Swapping side chains in a minibinder against a DUF2171 domain-containing protein

The target was a DUF2171 domain-containing protein from Sphingomonadales.

Target sequence: MADKHWEKVSGEDDDWDHAIAARLEGATVLVGLTHREAAGERREQFFGTVMEVDPAEGITLRLEGRRRGEIVRLPPQLDAFEPAGPGIYELKDADDRVIDPDFTASWTLSRPN

Starting minibinder sequence: SLSKEEKKQLYKINRFVRKRIKENGDVSDPDFQKELVKEIREFMKENGIDSEKLFYRAVYYLAFMGGMPIPKEFQ

Predicted complex (target, then binder):
């Protein structure tokens, strides 16, 4: 994770926004990752509850659903988190679903050269 | 954040999207995604929903249902 380059897929680069940080605490976040690998792209989707929001360490999620109990750390790029549209999100490759998440966020990950 | 009315409208749009996905099968197909983006616009017009915010939220819903990724201006 620390050796990967995280490129956010949407949103503009912004300074740390304390109002967004406060809204993220305890929120359900649906995450989409695209891993750029030598053989092609691998996509991953998961969701969880925000346990910690830290400007240095990032956003800590405790995953739910199929991956319940796993811990994932996301970059402290608060502007990557956007309000989610309501509904049932059937996550094709994760064989999982989430209902009415609070936020979505997406990144493209690649190895640094 | 979305208002209560915006959530109701978006839920209606996203339900339409979900139904279209079930009818066609391969939501990860870029050509299907591009067509469905057009259909979202048409559905919104037919239902009197004129909101670029809600349109983008619905397109993001479609993207996640298809395993991502994001519309680079709807590729």
């Amino acid at each position: 994770m620390a050796d990967k380059h995280w490129e956010k897929v949407s949103g503009e680069d912004d300074d740390w926004d304390h109002a967004i940080a406060a809204r993220l605490e305890g929120a359900t976040v649906l995450v989409g990752l695209t891993h750029r690998e030598a053989a092609g792209e691998r996509r991953e989707q998961f969701f969880g509850t925000v346990m910690e929001v830290d400007p240095a360490e990032g956003i800590t999620l405790r995953l739910e659903g199929r991956r319940r109990g796993e811990i994932v750390r996301l970059p402290p790029q608060l502007d990557a988190f956007e309000p989610a549209g309501p509904g049932i999100y059937e996550l094709k490759d994760a064989d999982d679903r989430v209902i009415d998440p609070d936020f979505t966020a997406s990144w493209t990950l690649s190895r640094p050269n | 954040s979305l208002s209560k009315e915006e959530k109701k409208q978006l839920y209606k749009i996203n339900r339409f999207v979900r139904k279209r996905i079930k009818e066609n099968g391969d939501v990860s197909d870029p050509d299907f995604q591009k067509e469905l983006v057009k259909e979202i616009r048409e559905f919104m017009k037919e239902n009197g929903i004129d909101s670029e915010k809600l349109f983008y939220r619905a397109v993001y819903y479609l993207a996640f249902m298809g395993g991502m990724p994001i519309p680079k201006e709807f590729q």

All structures and binding outcomes described here were predicted by computer rather than measured.

Design 1. The swap I70V was predicted to be highly damaging compared with the starting binder. I70, in a binder loop, had made no lasting contact with the target, yet with valine, only one carbon smaller, the complex could not be modelled reliably. The contacts did not explain this. The starting binder remained the best design so far.

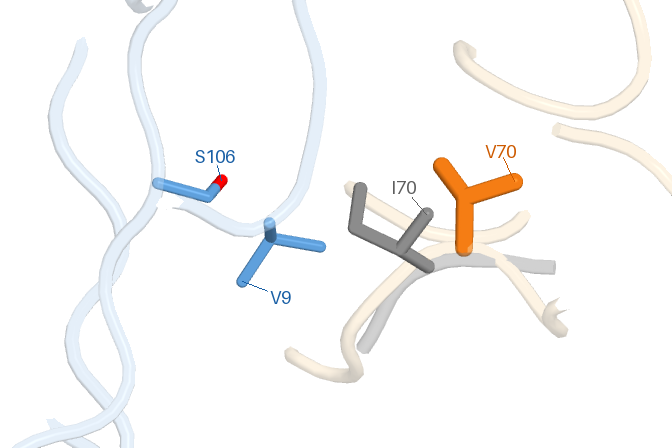
Binder swap I70V near target V9 and S106, with the old side chain in gray, the new one in orange and target residues in blue. Only one of the repeated predictions is pictured each time, with dashes for its possible hydrogen bonds; a bond that most other predictions lack is treated as absent in the text.

Design 2. With R57L, predicted affinity rose. R57, on the binder's third helix, had hydrogen-bonded to the backbone of target P83, whereas leucine only grazed that proline. The hydrogen bond was evidently dispensable, perhaps because a long, charged side chain is costly to immobilize and strip of water. R57L was carried forward in the new best design so far.

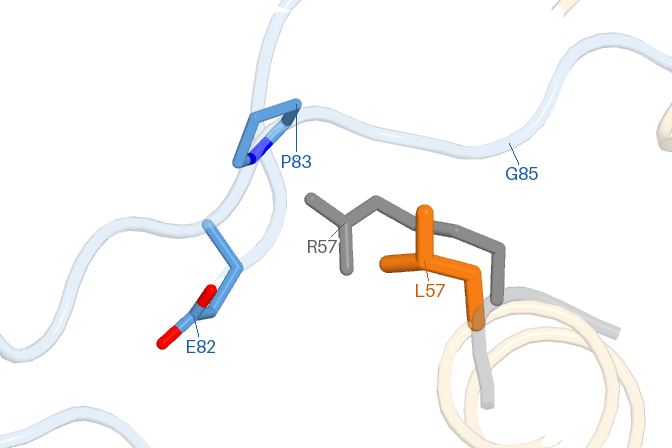
Binder swap R57L beside target E82, P83 and G85.

Design 3. F64V was predicted to be strongly deleterious. F64, on the binder's third helix, had rested against target L30, V31, G32, Y89 and T104, while its backbone hydrogen-bonded to target Q45. The valine variant found no dependable binding position. Valine is also nonpolar, but was probably too short to cover this largely hydrophobic stretch of strands. F64 stayed.

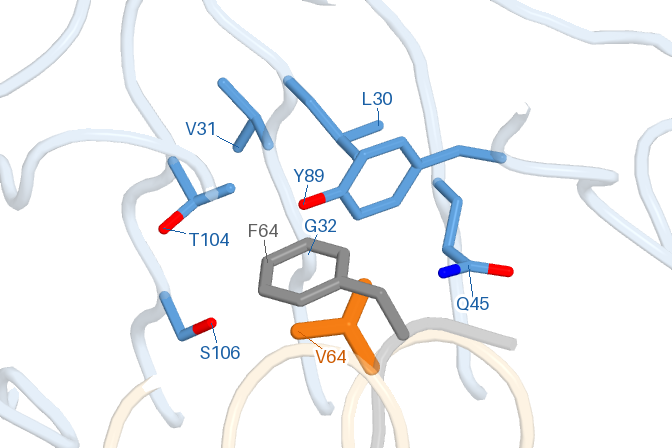
Binder swap F64V, overlaid on the earlier design's pose, with target L30, V31, G32, Q45, Y89 and T104.

Design 4. After F64Y/M68D, the modelled interface deteriorated sharply. Binder F64 had covered the patch around target L30 and Y89, and M68, in the loop after the third helix, had leaned on target R43. Aspartate might in principle pair with that arginine, but no credible complex emerged. Both swaps added polar groups to nonpolar side chains, so either could have been responsible, and neither was kept.

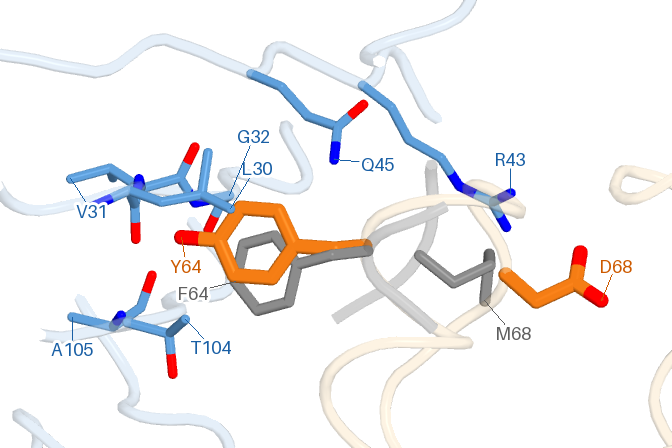
Binder swaps F64Y/M68D, overlaid on the earlier design's pose, with target L30, V31, G32, R43, Q45 and T104.

Design 5. The swap Y11F was predicted to be very harmful. Y11, on the binder's first helix, had lain against target P86, a common pairing of an aromatic ring with proline. Phenylalanine kept the ring and lacked only the hydroxyl, yet the binder's placement became uncertain. That hydroxyl had no hydrogen bond to the target, so the contacts offered no explanation. Y11 was retained.

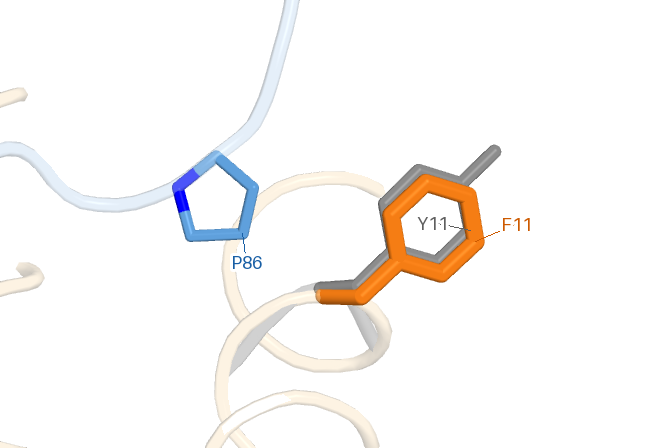
Binder swap Y11F, overlaid on the earlier design's pose, with target P86.

Design 6. With N14Q, predicted affinity fell. On the binder's first helix, glutamine preserved the hydrogen bond that asparagine had made to the backbone of target P86, and binder L2 and L57 gained contacts with target P86 and G85, respectively. However, binder R18 lost its packing against target I88 and its salt bridge to target E90, while also moving away from the like charge of target R97. The longer side chain may have shifted the helix, saving its own bond at the expense of R18. N14 stayed.

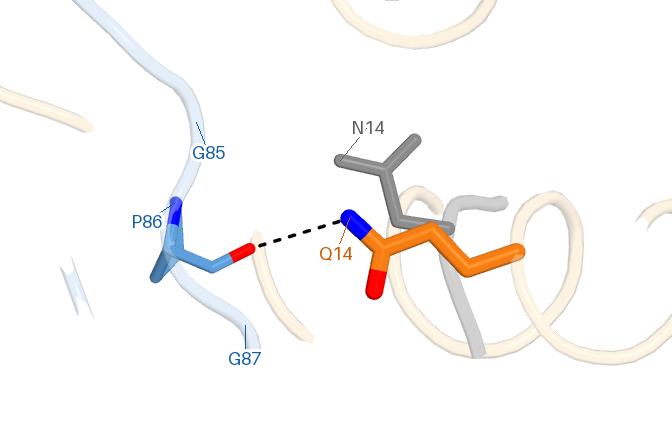
Binder swap N14Q beside target G85, P86 and G87.

Design 7. K22R/K72W was predicted to be severely damaging. K22, on the binder's first helix, had only brushed target E90, while K72, in a loop, had hydrogen-bonded to the backbone of target V9. The variant could not be placed on the target with confidence. Arginine preserved the positive charge, and tryptophan replaced a flexible amine with a bulky ring, making K72W the more drastic change, but their effects could not be separated. Both were discarded.

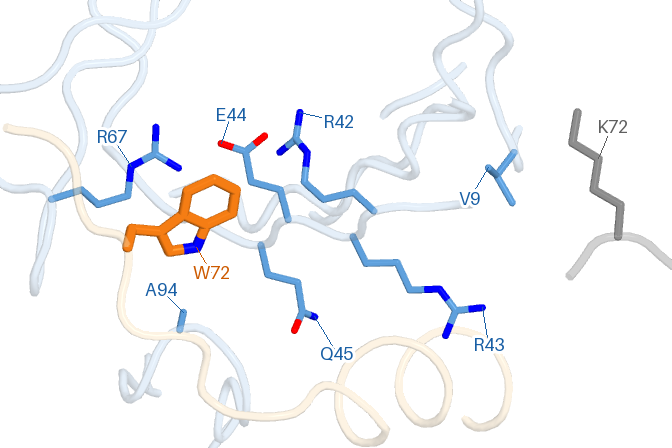
Binder swap K72W, overlaid on the earlier design's pose, with target V9, R43, E44 and Q45.

Design 8. With Y60M, the modelled interface improved greatly. Y60, on the binder's third helix, had pressed against target S10 and E82, whereas methionine made only a glancing contact with S10. Binder Y56, a helical turn away, now packed against target E82 and hydrogen-bonded to it, although binder F64 lost touch with target V31 and G32. The slimmer, flexible methionine probably gave its neighbor room to reach the glutamate. Y60M joined R57L in the best design so far.

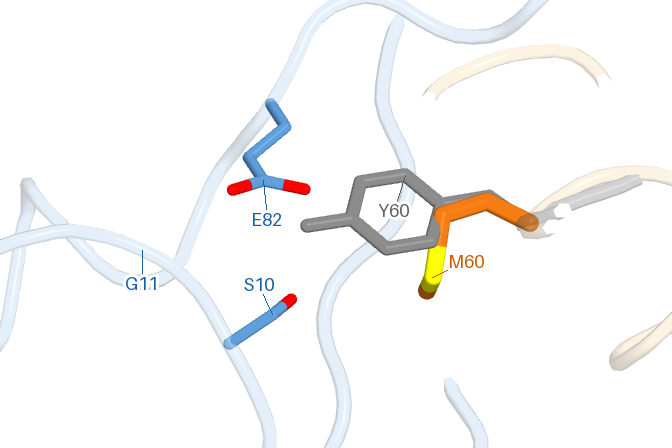
Binder swap Y60M beside target S10, G11 and E82.

Design 9. Predicted affinity fell steeply with Y61D/P69K. Y61, on the binder's third helix, had hydrogen-bonded to the backbone of target I88 and packed against target Y89, while P69, in the binder loop, had rested on target R43. No trustworthy binding arrangement remained. Aspartate lacked tyrosine's reach and aromatic surface, and lysine could have loosened the loop or repelled the arginine. Either explanation was plausible, and the pair was dropped.

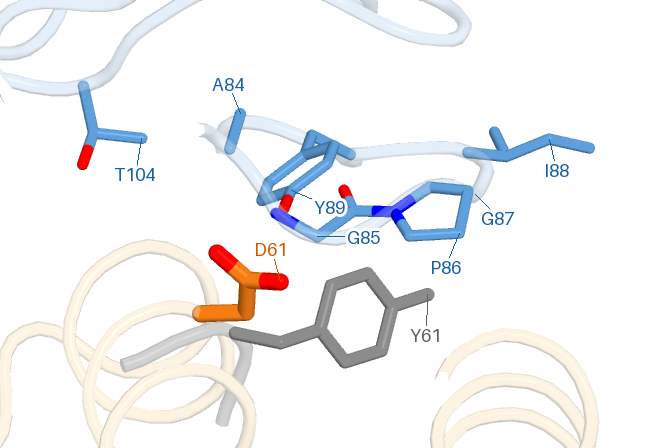
Binder swap Y61D, overlaid on the earlier design's pose, with target G87, I88 and Y89.

Design 10. Y61I was predicted to be strongly deleterious. Isoleucine kept this binder position hydrophobic, but could supply neither the hydroxyl for a bond to the backbone of target I88 nor a flat ring against target Y89. The model no longer settled on a reliable complex. This suggested that nonpolar bulk alone was insufficient here, and Y61 stayed.

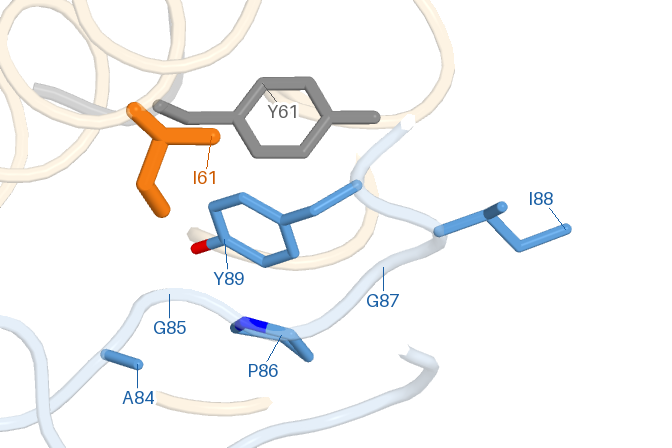
Binder swap Y61I, overlaid on the earlier design's pose, with target G87, I88 and Y89.

Design 11. The pair L2M/M68Y was predicted to be very harmful. Near the binder's N-terminus, L2 had packed against target P83, whereas methionine merely skimmed P83 and A84. Binder M68 had by now been lying against target G32, L33 and Q45. Tyrosine instead leaned on target R43 and hydrogen-bonded to the backbone of target E44. The new bond may not have repaid the lost packing, though the share due to each swap was unknown. Neither was adopted.

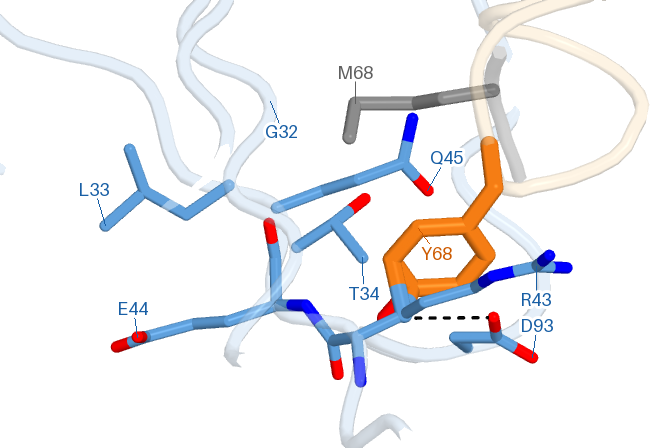
Binder swap M68Y with target G32, L33, R43, E44 and Q45.

Design 12. With F64Y, this time on its own, the modelled interface deteriorated severely. Binder F64 had packed against target L30, Y89 and T104, with a backbone hydrogen bond to target Q45. Adding just a hydroxyl left no convincing complex, probably because the snug, largely nonpolar site offered it neither space nor a partner. This swap could therefore have sufficed to explain design 4. F64 was retained.

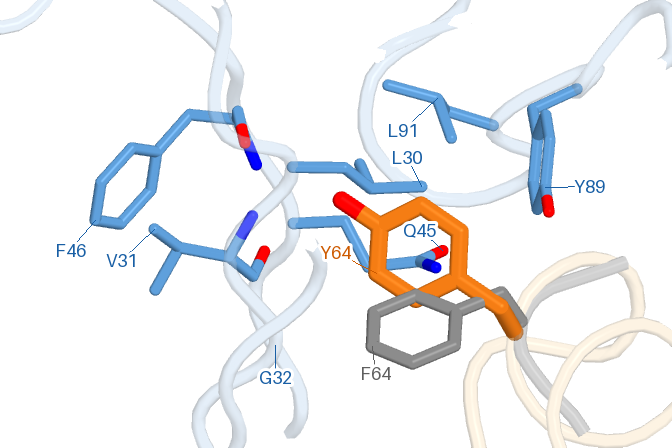
Binder swap F64Y, overlaid on the earlier design's pose, with target L30, V31, G32, Q45 and Y89.

Design 13. For L2M/F64M, predicted affinity fell dramatically. Binder L2 had sat against target P83, and F64 against target L30, Y89 and T104, but with the methionines the binding position became doubtful. A flexible chain may be a poor substitute for phenylalanine's flat ring, which would fit the other results at position 64. L2M was never tested alone, however, and could have contributed. Both swaps were set aside.

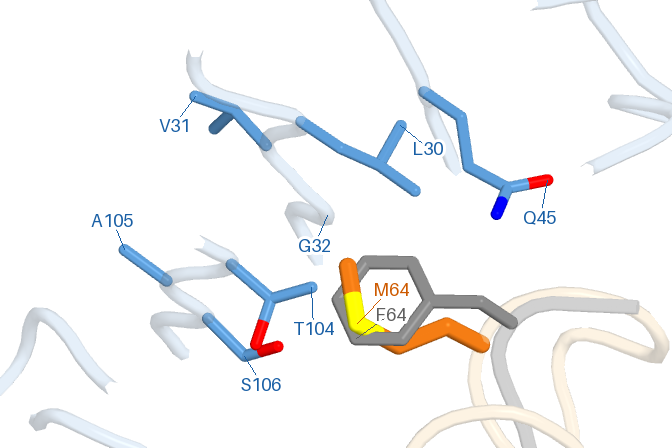
Binder swap F64M, overlaid on the earlier design's pose, with target L30, V31, G32, Q45 and T104.

Design 14. L57Y was predicted to be neutral. Leucine at this third-helix position of the binder had grazed target P83, and tyrosine made similarly faint contact with P83 and G85. The position seemed to lie at the rim of the interface, where a larger side chain could fit without adding much. The best design so far kept L57.

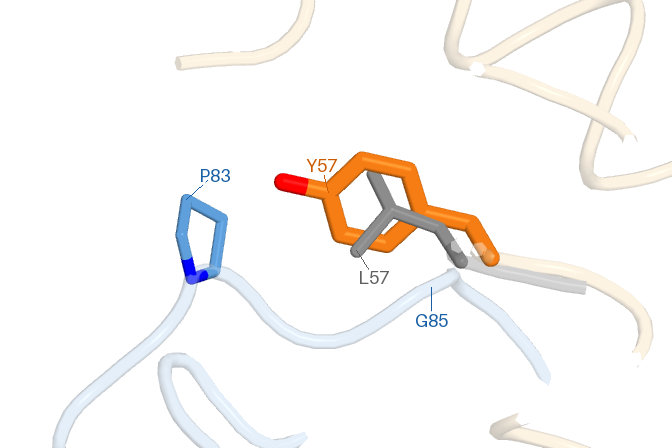
Binder swap L57Y beside target P83 and G85.

Design 15. M68S was predicted to be highly damaging. Methionine in the binder loop had covered target G32, L33 and Q45, and with serine the complex could not be modelled with any assurance. A small polar side chain probably left too much of this strand surface uncovered. The swap was not kept.

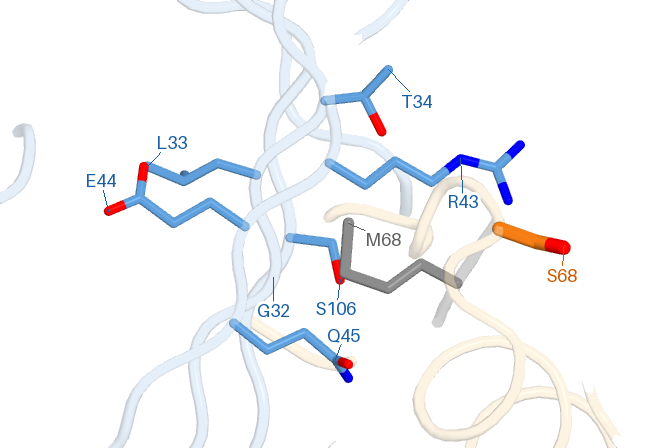
Binder swap M68S, overlaid on the earlier design's pose, with target G32, L33, R43 and Q45.

Design 16. The pair Y56H/M68I was predicted to be beneficial. On the binder's third helix, histidine preserved tyrosine's hydrogen bonds to target S10 and E82 and its packing against E82. At binder position 68, isoleucine gave up methionine's contacts with target G32, L33 and Q45, instead packing against target S106 while its backbone hydrogen-bonded to target R43. Binder M60 also settled against target S10, and binder F64 regained target V31. A smaller polar ring and a branched hydrophobic residue may have let the binder sit closer, but neither could be credited alone. Both entered the best design so far.

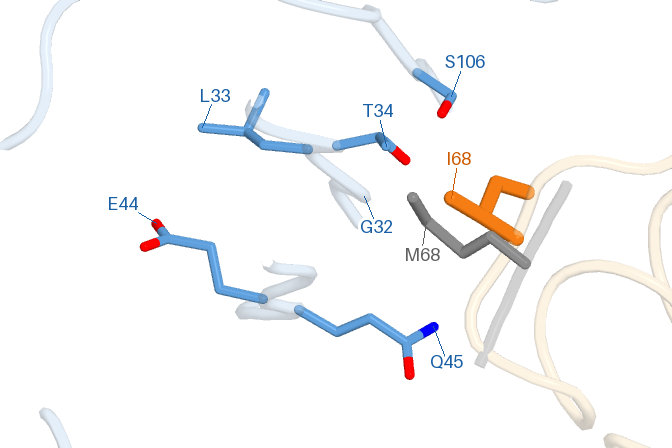
Binder swap M68I with target G32, L33, Q45 and S106.

Design 17. Y11I was predicted to be tolerated, with essentially no change. Isoleucine on the binder's first helix packed against target P86 as tyrosine had. Binder Y61 gained contact with target G87, while binder L2 lost target P83. Neither the ring nor the hydroxyl appeared essential in this background, which left the earlier Y11F result unexplained. Y11 stayed.

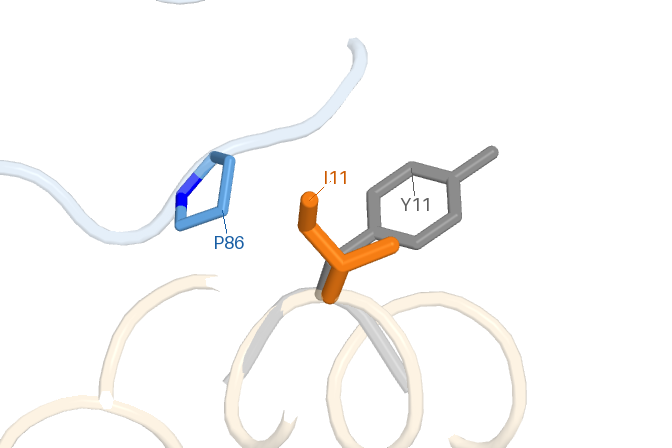
Binder swap Y11I beside target P86.

Design 18. With M60Y, which restored the starting residue, predicted affinity fell sharply. Tyrosine packed against target S10 just as methionine had, but binder H56 lost its hydrogen bonds to target S10 and E82, and binder L2 left target P83. This mirrored design 8 and supported the inference that a bulky ring at binder position 60 kept position 56 from its polar partners. M60 was retained.

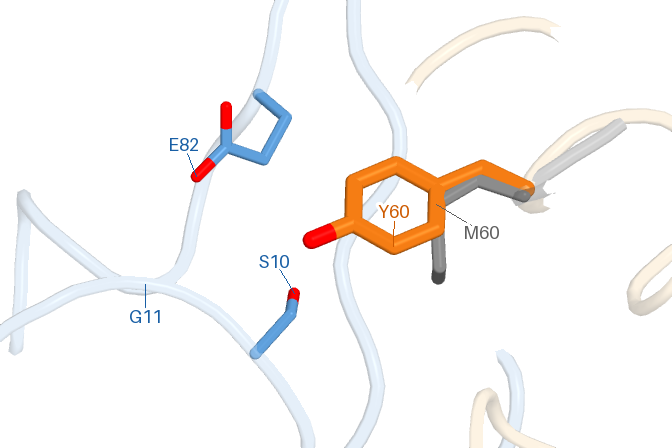
Binder swap M60Y beside target S10, G11 and E82.

The best design overall was design 16, carrying Y56H/R57L/Y60M/M68I, and its predicted affinity was far above that of the starting binder.

Final minibinder sequence: SLSKEEKKQLYKINRFVRKRIKENGDVSDPDFQKELVKEIREFMKENGIDSEKLFHLAVMYLAFMGGIPIPKEFQ

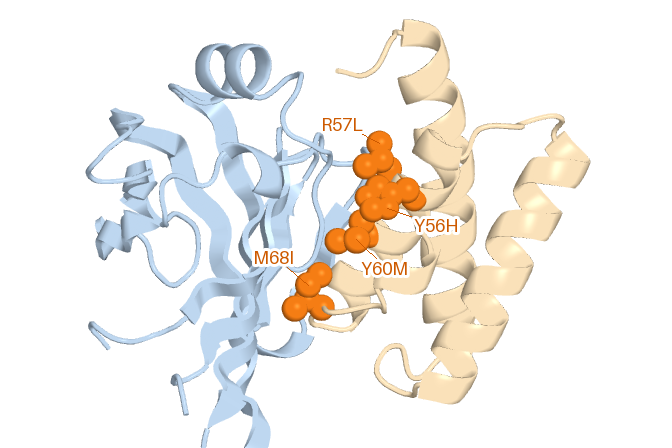
The whole final complex, with the target in pale blue, the binder in pale orange and side chains that differ from the start as orange spheres.

Against this target, the predictions favored a pair of aromatic anchors on the binder's third helix. F64 covered target L30, V31, Y89 and T104, and neither valine nor tyrosine could replace it. Y61 combined ring packing on target I88 and Y89 with a hydrogen bond to the I88 backbone, which isoleucine could not reproduce. In the following binder loop, the predictions favored a medium-sized hydrophobic residue at position 68, isoleucine or methionine, over serine, along with keeping I70.

Near target S10 and E82, they favored a hydrogen-bonding ring at binder position 56, histidine or tyrosine, with a slim methionine at 60 to leave it room. At binder position 57, an uncharged residue was preferred to arginine. On the binder's first helix, the short N14 suited the backbone of target P86 while allowing R18 to pair with target E90, and tyrosine or isoleucine at 11 could cover that proline.

The changes to avoid were a bulky ring at binder position 60, a longer amide at 14 and the tested departures from the aromatic anchors. Even close chemical relatives needed checking, since I70V, Y11F and F64Y were all predicted to be very harmful.